The starting design is a 65-residue minibinder that lays its second helix across the ribonuclease VapC from Halobacteria, with its first helix touching the edge of the site.

Target: MFVDTNALFAYFYRGSSQHDEARVAIEAIGDGELPYNPLVTNQYVLDEVVTLLLSRADCRAAHEALETILNEPTFRVLDVSPGLVEHAIEQFRRYDDQAISLTDHVIAVQADERGIDHLFTYDGDFRTFGITVVPHSA

Starting design: GIFKRLREQFGLTFADLPFAFEIVLILHRIEKGLPYSISPFTEEQQKIFKKFLKEYLRRKKEAAQ

Backbone model:
């Protein structure tokens, strides 16, 4: 399954109101209690998470998150190709009345291209793309 | 795993994965002695959860012996 910026931020930032839930859920995936190991993400999400941790937490937390995402078998970071970005821009243009980030469009397009139909996020906007959101279905 | 047991015992599919995530989160709250609610679950989901929880707690007690 795919994982986005706010879910990974919740996982790595102890001050997040969703931190405990994100840890329990991600550890359950890593332990095989829940399916879809590894958690798939991309280079755009990695950049956003590390940047957000530098801003909202500290340099140590950001470096620890980077090393964890790159080195632990729980995570898989996909490349963001120019072709993928072009498809995401086309989608962004079609959704011209919605405040959905270009990174979120990249996630949605990449997940669809890879046949990934579940996304771990706390952002309900992704339901617009017809992807199944976890941990909370509503 | 928990999801494997849910599929085998109750015939759930990957379409029910959000329900499996909610169960994992509720089990964590139970282990912490925290309050939880299943009122957002459908009637069928509540029946499944109650049966699953009963068996989960039984197995956990036996494994601790």
């Amino acid at each position: 399954m795919f994982v986005d910026t706010n879910a990974l931020f919740a996982y790595f930032y102890r001050g997040s109101s969703q931190h405990d839930e994100a840890r329990v859920a991600i550890e359950a995936i890593g332990d095989g209690e829940l399916p879809y190991n590894p958690l798939v993400t991309n280079q755009y999400v990695l950049d956003e998470v590390v940047t957000l941790l530098l801003s909202r937490a500290d340099c140590r937390a950001a470096h620890e998150a980077l090393e964890t995402i790159l080195n632990e078998p729980t995570f898989r970071v996909l490349d963001v190709s120019p072709g993928l970005v072009e498809h995401a821009i086309e989608q962004f243009r079609r959704y011209d009345d919605q405040a959905i980030s270009l990174t979120d469009h990249v996630i949605a397009v990449q997940a669809d291209e890879r046949g990934i139909d579940h996304l771990f996020t706390y952002d309900g906007d992704f339901r617009t793309f017809g992807i199944t959101v976890v941990p909370h279905s509503a | 795993g928990i999801f494997k047991r849910l599929r085998e015992q109750f015939g759930l599919t990957f379409a029910d994965l959000p329900f499996a995530f909610e169960i994992v989160l509720i089990l964590h709250r139970i282990e912490k002695g925290l309050p939880y609610s299943i009122s957002p679950f459908t009637e069928e989901q509540q029946k499944i959860f109650k049966k699953f929880l009963k068996e989960y707690l039984r197995r956990k007690k036996e494994a601790a012996q």

All structures and binding outcomes here are computational predictions, and none has been measured.

On the binder's second helix, Phe14 and Leu17 rest against the target's Pro35 and Tyr36, while Phe21 sits in a largely nonpolar patch that includes Met1, Ala25, Val134 and Pro135. Further along, binder Leu25 and His28 meet the target helix around Val24. On the first helix, binder Ile2 and Phe3 form backbone hydrogen bonds with target Glu33. Each trial changes the reference, meaning the best design so far.

Trial 1 is L17F, and predicted affinity for the target goes up. Leu17, on the binder's second helix, touches target Pro35, Tyr36 and His118. Phenylalanine keeps these and also reaches Met1 and Leu34, so the broader ring probably fills this hydrophobic surface more completely. Neighboring contacts shift too, with binder Phe21 gaining target Phe120 and losing Ile29. This variant becomes the reference.

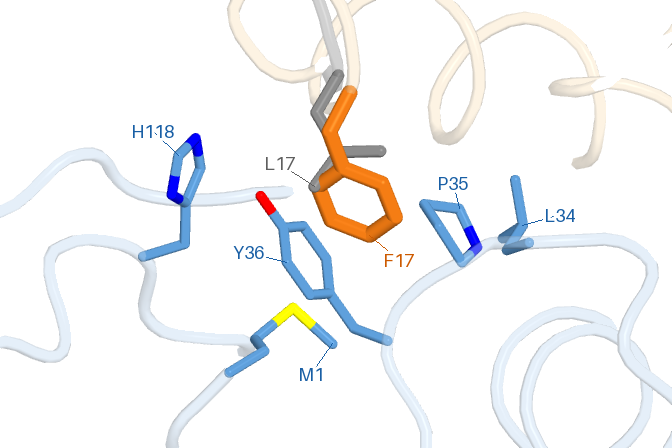
L17F, with the old side chain in gray, the new one in orange, and target Met1, Leu34, Pro35, Tyr36 and His118 in blue. Each close-up shows one of several predicted models, with close polar atoms joined by dashes; a bond that most other predictions lack is treated as absent in the text.

In trial 2, the P18K variant is predicted to be a worse binder than the reference. Binder Pro18 lies against target His118 and Val134. Lysine retains Val134 and donates a hydrogen bond to the backbone of Val133, but leaves His118. A long, charged chain seems a poor trade for a compact ring against these strands. Proline stays.

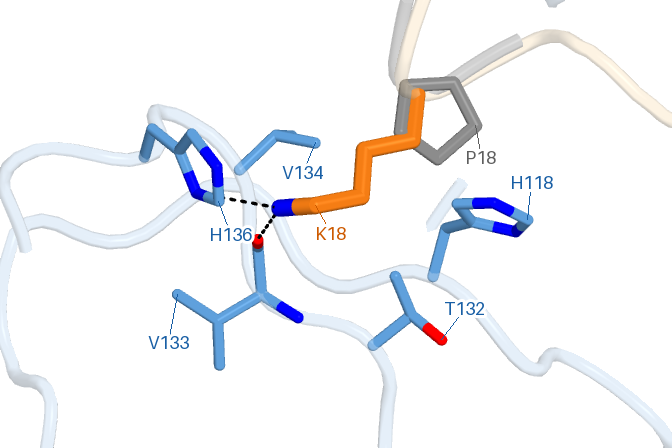
P18K beside target His118, Thr132, Val133, Val134 and His136.

Trial 3 makes F17I, and the binder is expected to grip the target more loosely. Isoleucine touches target Pro35, Tyr36 and His118, as the original leucine did, but gives up Met1 and Leu34. Both aliphatic residues trail phenylalanine, which suggests that reach matters here as well as hydrophobicity. Phe17 is kept.

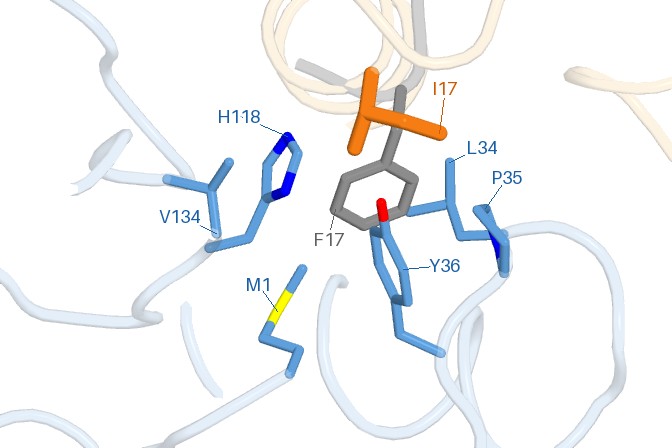
F17I with target Met1, Leu34, Pro35, Tyr36, His118 and Val134.

Carrying H28Q in trial 4, the modelled complex appears far less stable than the reference. Binder His28, further along the second helix, leans on target Val24. The glutamine variant has no reliable placement on the target, so its contacts cannot be read. The flat imidazole may offer a packing face that a flexible amide lacks. The change is dropped.

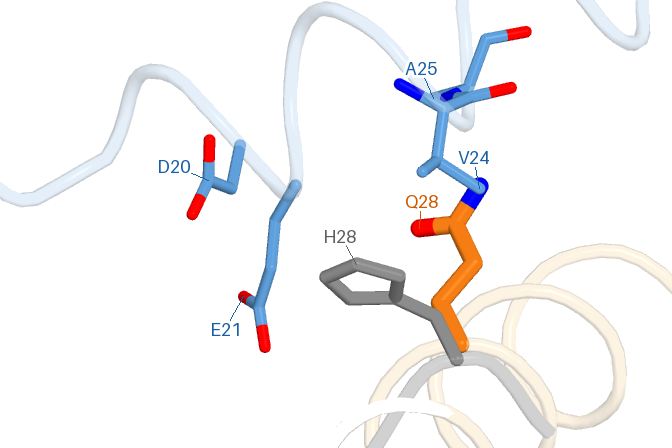
H28Q laid onto the earlier design's pose, near target Asp20, Glu21, Val24 and Ala25.

Under F14E in trial 5, computed affinity rises. Binder Phe14, near the start of the second helix, lies on target Pro35 and Tyr36, whereas glutamate only grazes Tyr36. The contacts do not explain the gain, although a charged residue may suit a position at the rim of the interface. The reference now carries L17F+F14E.

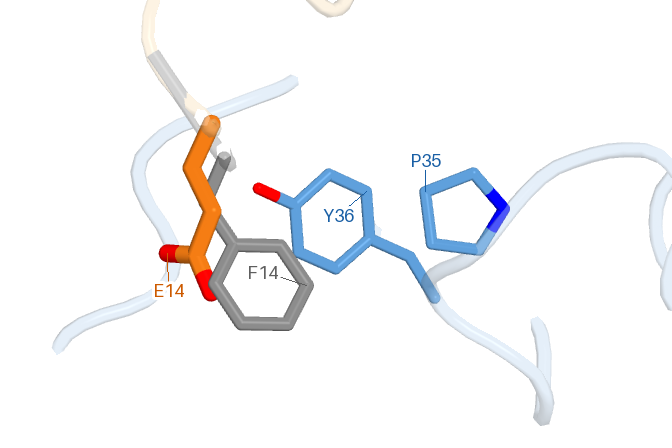
F14E next to target Pro35 and Tyr36.

In trial 6, the F3V variant is predicted to be a much worse binder. Phe3, on the binder's first helix, covers target Pro35 and shares a backbone hydrogen bond with Glu33. Valine touches Leu34 and Pro35 but loses that bond, and binder Phe17 slips away from target Met1, Leu34 and His118. The small, branched side chain may seat the first helix poorly, with effects that spread to the second. Phe3 remains.

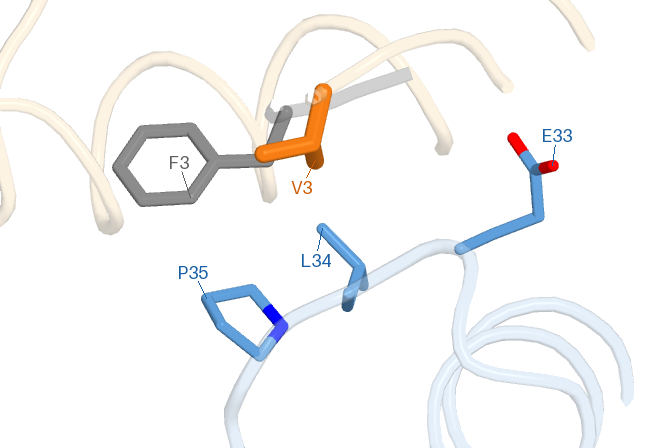
F3V against target Glu33, Leu34 and Pro35.

Once E22N is made in trial 7, the binder is expected to hold the target about as tightly as before. Binder Glu22, on the second helix, contacts target Pro135 and His136 and hydrogen-bonds to the His136 backbone. The shorter asparagine stays against Pro135 and bonds to that residue's backbone instead. A salt bridge from binder Arg29 to target Glu21 disappears, and binder Phe41 picks up target Ala138. Position 22 apparently needs no negative charge when a neutral polar group can reach the same loop. The reference is unchanged.

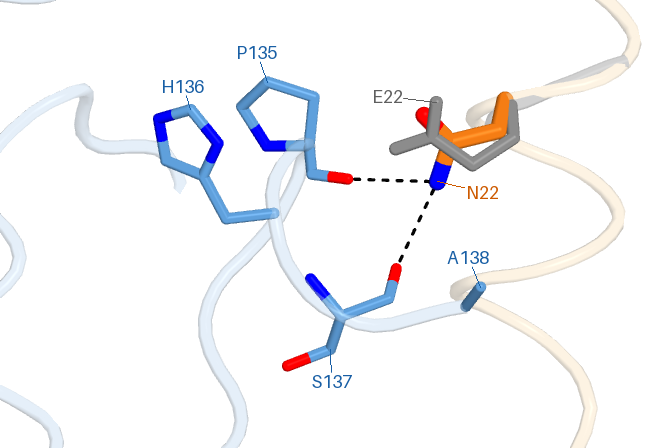
E22N alongside target Pro135, His136, Ser137 and Ala138.

With V24W in trial 8, the predicted complex looks far less stable. The binder's Val24, midway along the second helix, sits against target Leu34. With tryptophan there, no dependable binding arrangement emerges. The likeliest reading is that the indole is too bulky for the space between the chains. Valine is retained.

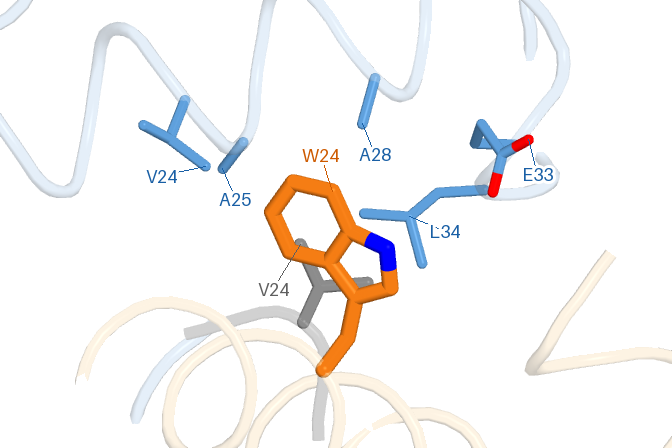
V24W with target Val24, Ala25, Ala28, Glu33 and Leu34.

Trial 9 is F3Y, and predicted affinity holds steady. Like phenylalanine, tyrosine keeps the backbone bond to target Glu33 and covers Pro35, and it also touches Leu34. The salt bridge between binder Arg29 and target Glu21 lapses. Set beside the valine result, this suggests that the aromatic ring is what counts and that a hydroxyl is tolerated. The reference keeps Phe3.

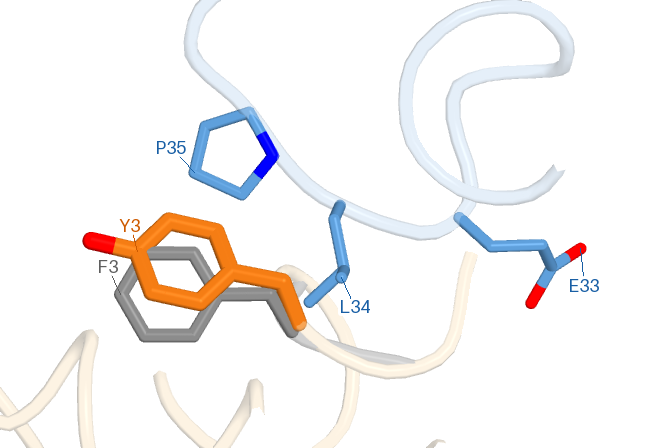
F3Y by target Glu33, Leu34 and Pro35.

In trial 10, the P40F variant comes out as a better predicted binder than the reference. Pro40, in a binder loop beyond the second helix, hardly reaches target His136. Phenylalanine settles against it, while binder Pro18 loses target Val134. The larger ring plausibly extends the interface by covering the histidine. The reference becomes L17F+F14E+P40F.

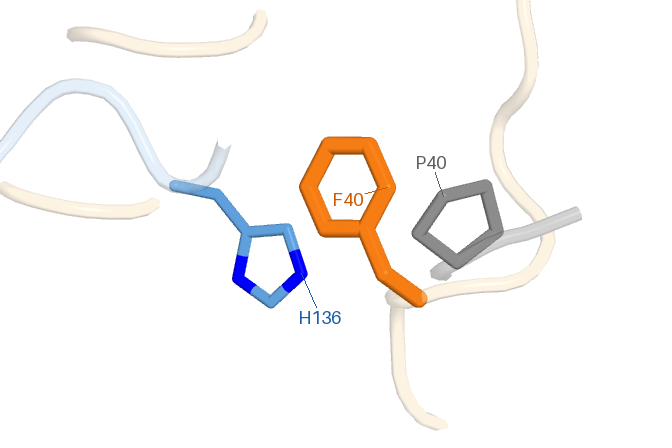
P40F and target His136.

Trial 11 makes F21Y, and the modelled grip is much looser. Binder Phe21 is surrounded by target Met1, Ala25, Tyr36, Phe120, Val134 and Pro135. Tyrosine keeps all but Tyr36, and the binder's first residues rearrange their bonds to target Glu33. So modest a shift in contacts does not account for the large drop. The hydroxyl probably crowds the pocket or is buried without a hydrogen-bond partner. Phe21 stays.

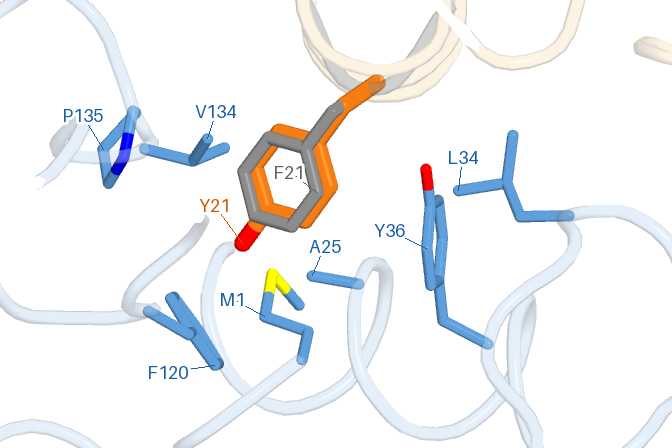
F21Y among target Met1, Ala25, Leu34, Tyr36, Phe120, Val134 and Pro135.

Carrying F40H in trial 12, the computed complex appears less stable. Where binder Phe40 rests on target His136, histidine finds no lasting contact, and the first helix again shifts around target Glu33. With proline also behind phenylalanine, this loop position seems to favor a large, nonpolar ring. The change is set aside.

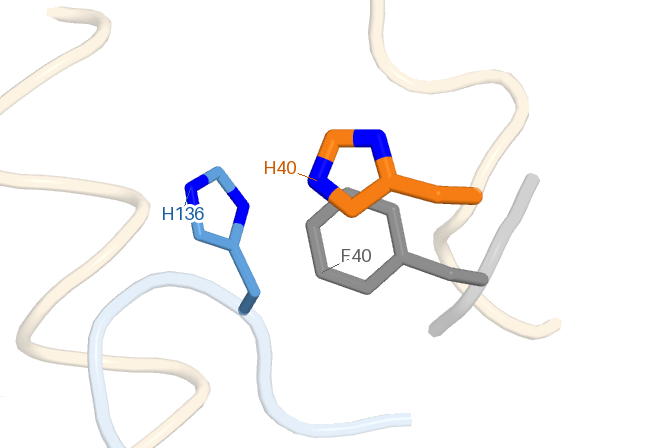
F40H with target His136.

Under L25M in trial 13, predicted affinity goes down. Leu25, on the binder's second helix, lies against target Glu21. Methionine keeps that contact and adds target Ala25, while binder Phe17 gains target Val134. The added contacts leave the decline unexplained, though ordering a more flexible side chain may carry a cost. Leucine is kept.

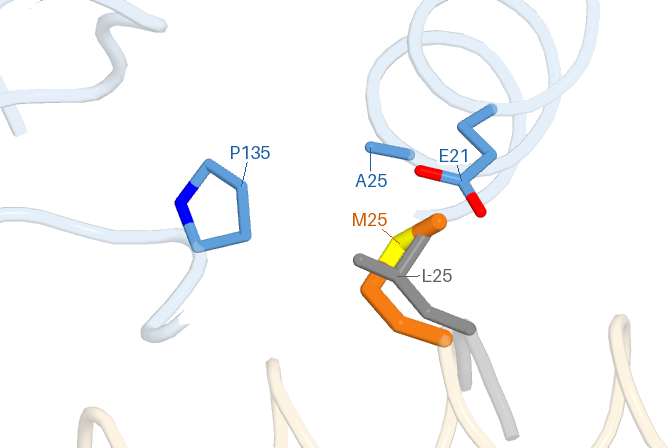
L25M near target Glu21, Ala25 and Pro135.

In trial 14, the F3K variant is predicted to bind far worse than the reference. Binder Phe3 now rests on target Glu33 and Leu34, with a backbone hydrogen bond to Glu33. Lysine also bonds to Glu33 through the backbone, but lies on Pro35 and forms no salt bridge. Binder Gly1 and Lys4 lose their hold on target Glu33. Together with valine and tyrosine, this points to a need for an aromatic face that a backbone bond alone cannot replace. Phe3 is retained.

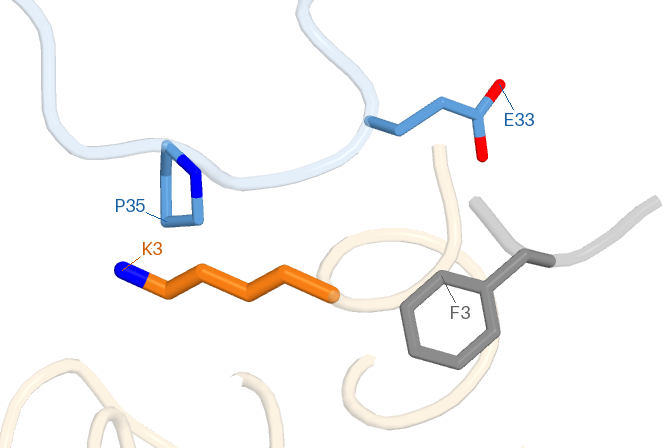
F3K with target Glu33 and Pro35, the old binder laid onto the new pose.

Once F21D is made in trial 15, the binder is expected to grip far more loosely. Binder Phe21 fills the pocket lined by target Met1, Tyr36, Phe120 and Val134, and the aspartate variant cannot be placed on the target with confidence. Aspartate would leave much of that space empty and bury a charge. As with tyrosine, polarity seems unwelcome here, and the reference stands.

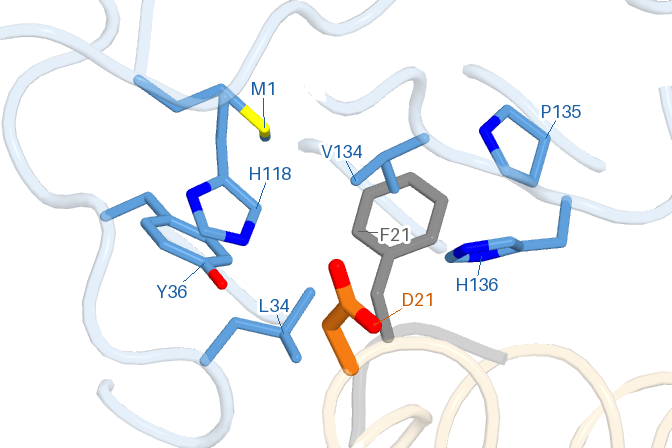
F21D with target Met1, Leu34, Tyr36, His118, Val134, Pro135 and His136.

With H28R in trial 16, the predicted complex appears less stable. Arginine preserves the contact that binder His28 makes with target Val24 and adds a salt bridge to Asp20, but it also comes close to the target's positively charged Arg23. Repulsion may offset the bridge. Since neutral glutamine also falls short, histidine's compact ring probably matters too. His28 stays.

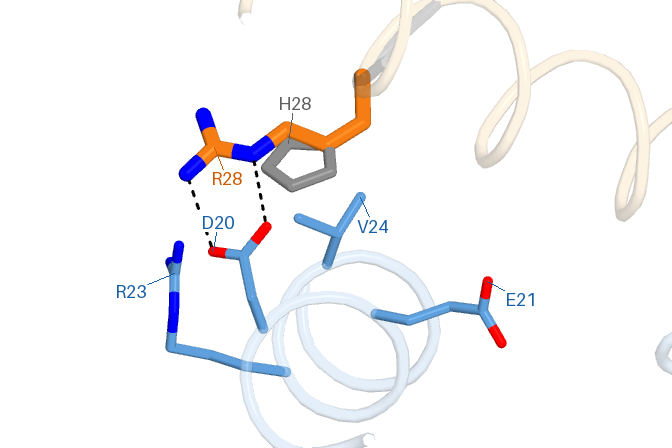
H28R beside target Asp20, Glu21, Arg23 and Val24.

The best design overall carries L17F+F14E+P40F. It is predicted to bind far better than the starting design, with a confidently modelled interface.

Final design: GIFKRLREQFGLTEADFPFAFEIVLILHRIEKGLPYSISFFTEEQQKIFKKFLKEYLRRKKEAAQ

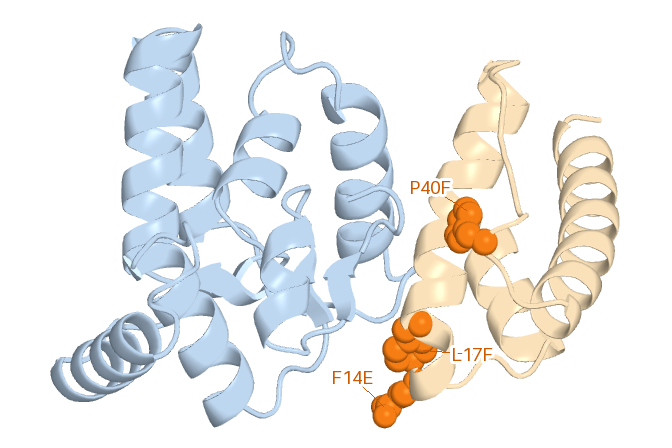
The whole final complex, with the target in pale blue, the binder in pale orange, and side chains that differ from the start as orange spheres.

For this target, the predictions favor a hydrophobic core on the binder's second helix. Phe21 fills the pocket formed by target Met1, Ala25, Tyr36, Phe120, Val134 and Pro135, and Phe17 covers target Pro35 and Tyr36. Around them, the preferred binder residues are a compact Pro18 against the target's strands, a small Val24 against target Leu34, and Leu25 and His28 along the target helix.

At the edges, the predictions favor phenylalanine or tyrosine at binder position 3, beside the target's Glu33 loop, and phenylalanine at position 40, against target His136. Polar residues suit binder position 14, where glutamate beats phenylalanine, and position 22, where glutamate and asparagine do about equally well.

The changes predicted to cost most are a hydroxyl or charge at binder position 21, tryptophan at 24, valine or lysine at 3, and glutamine at 28. Extra contacts alone are an unreliable guide: the new hydrogen bond from Lys18, the added packing of Met25 and the salt bridge from Arg28 each come with weaker predicted binding.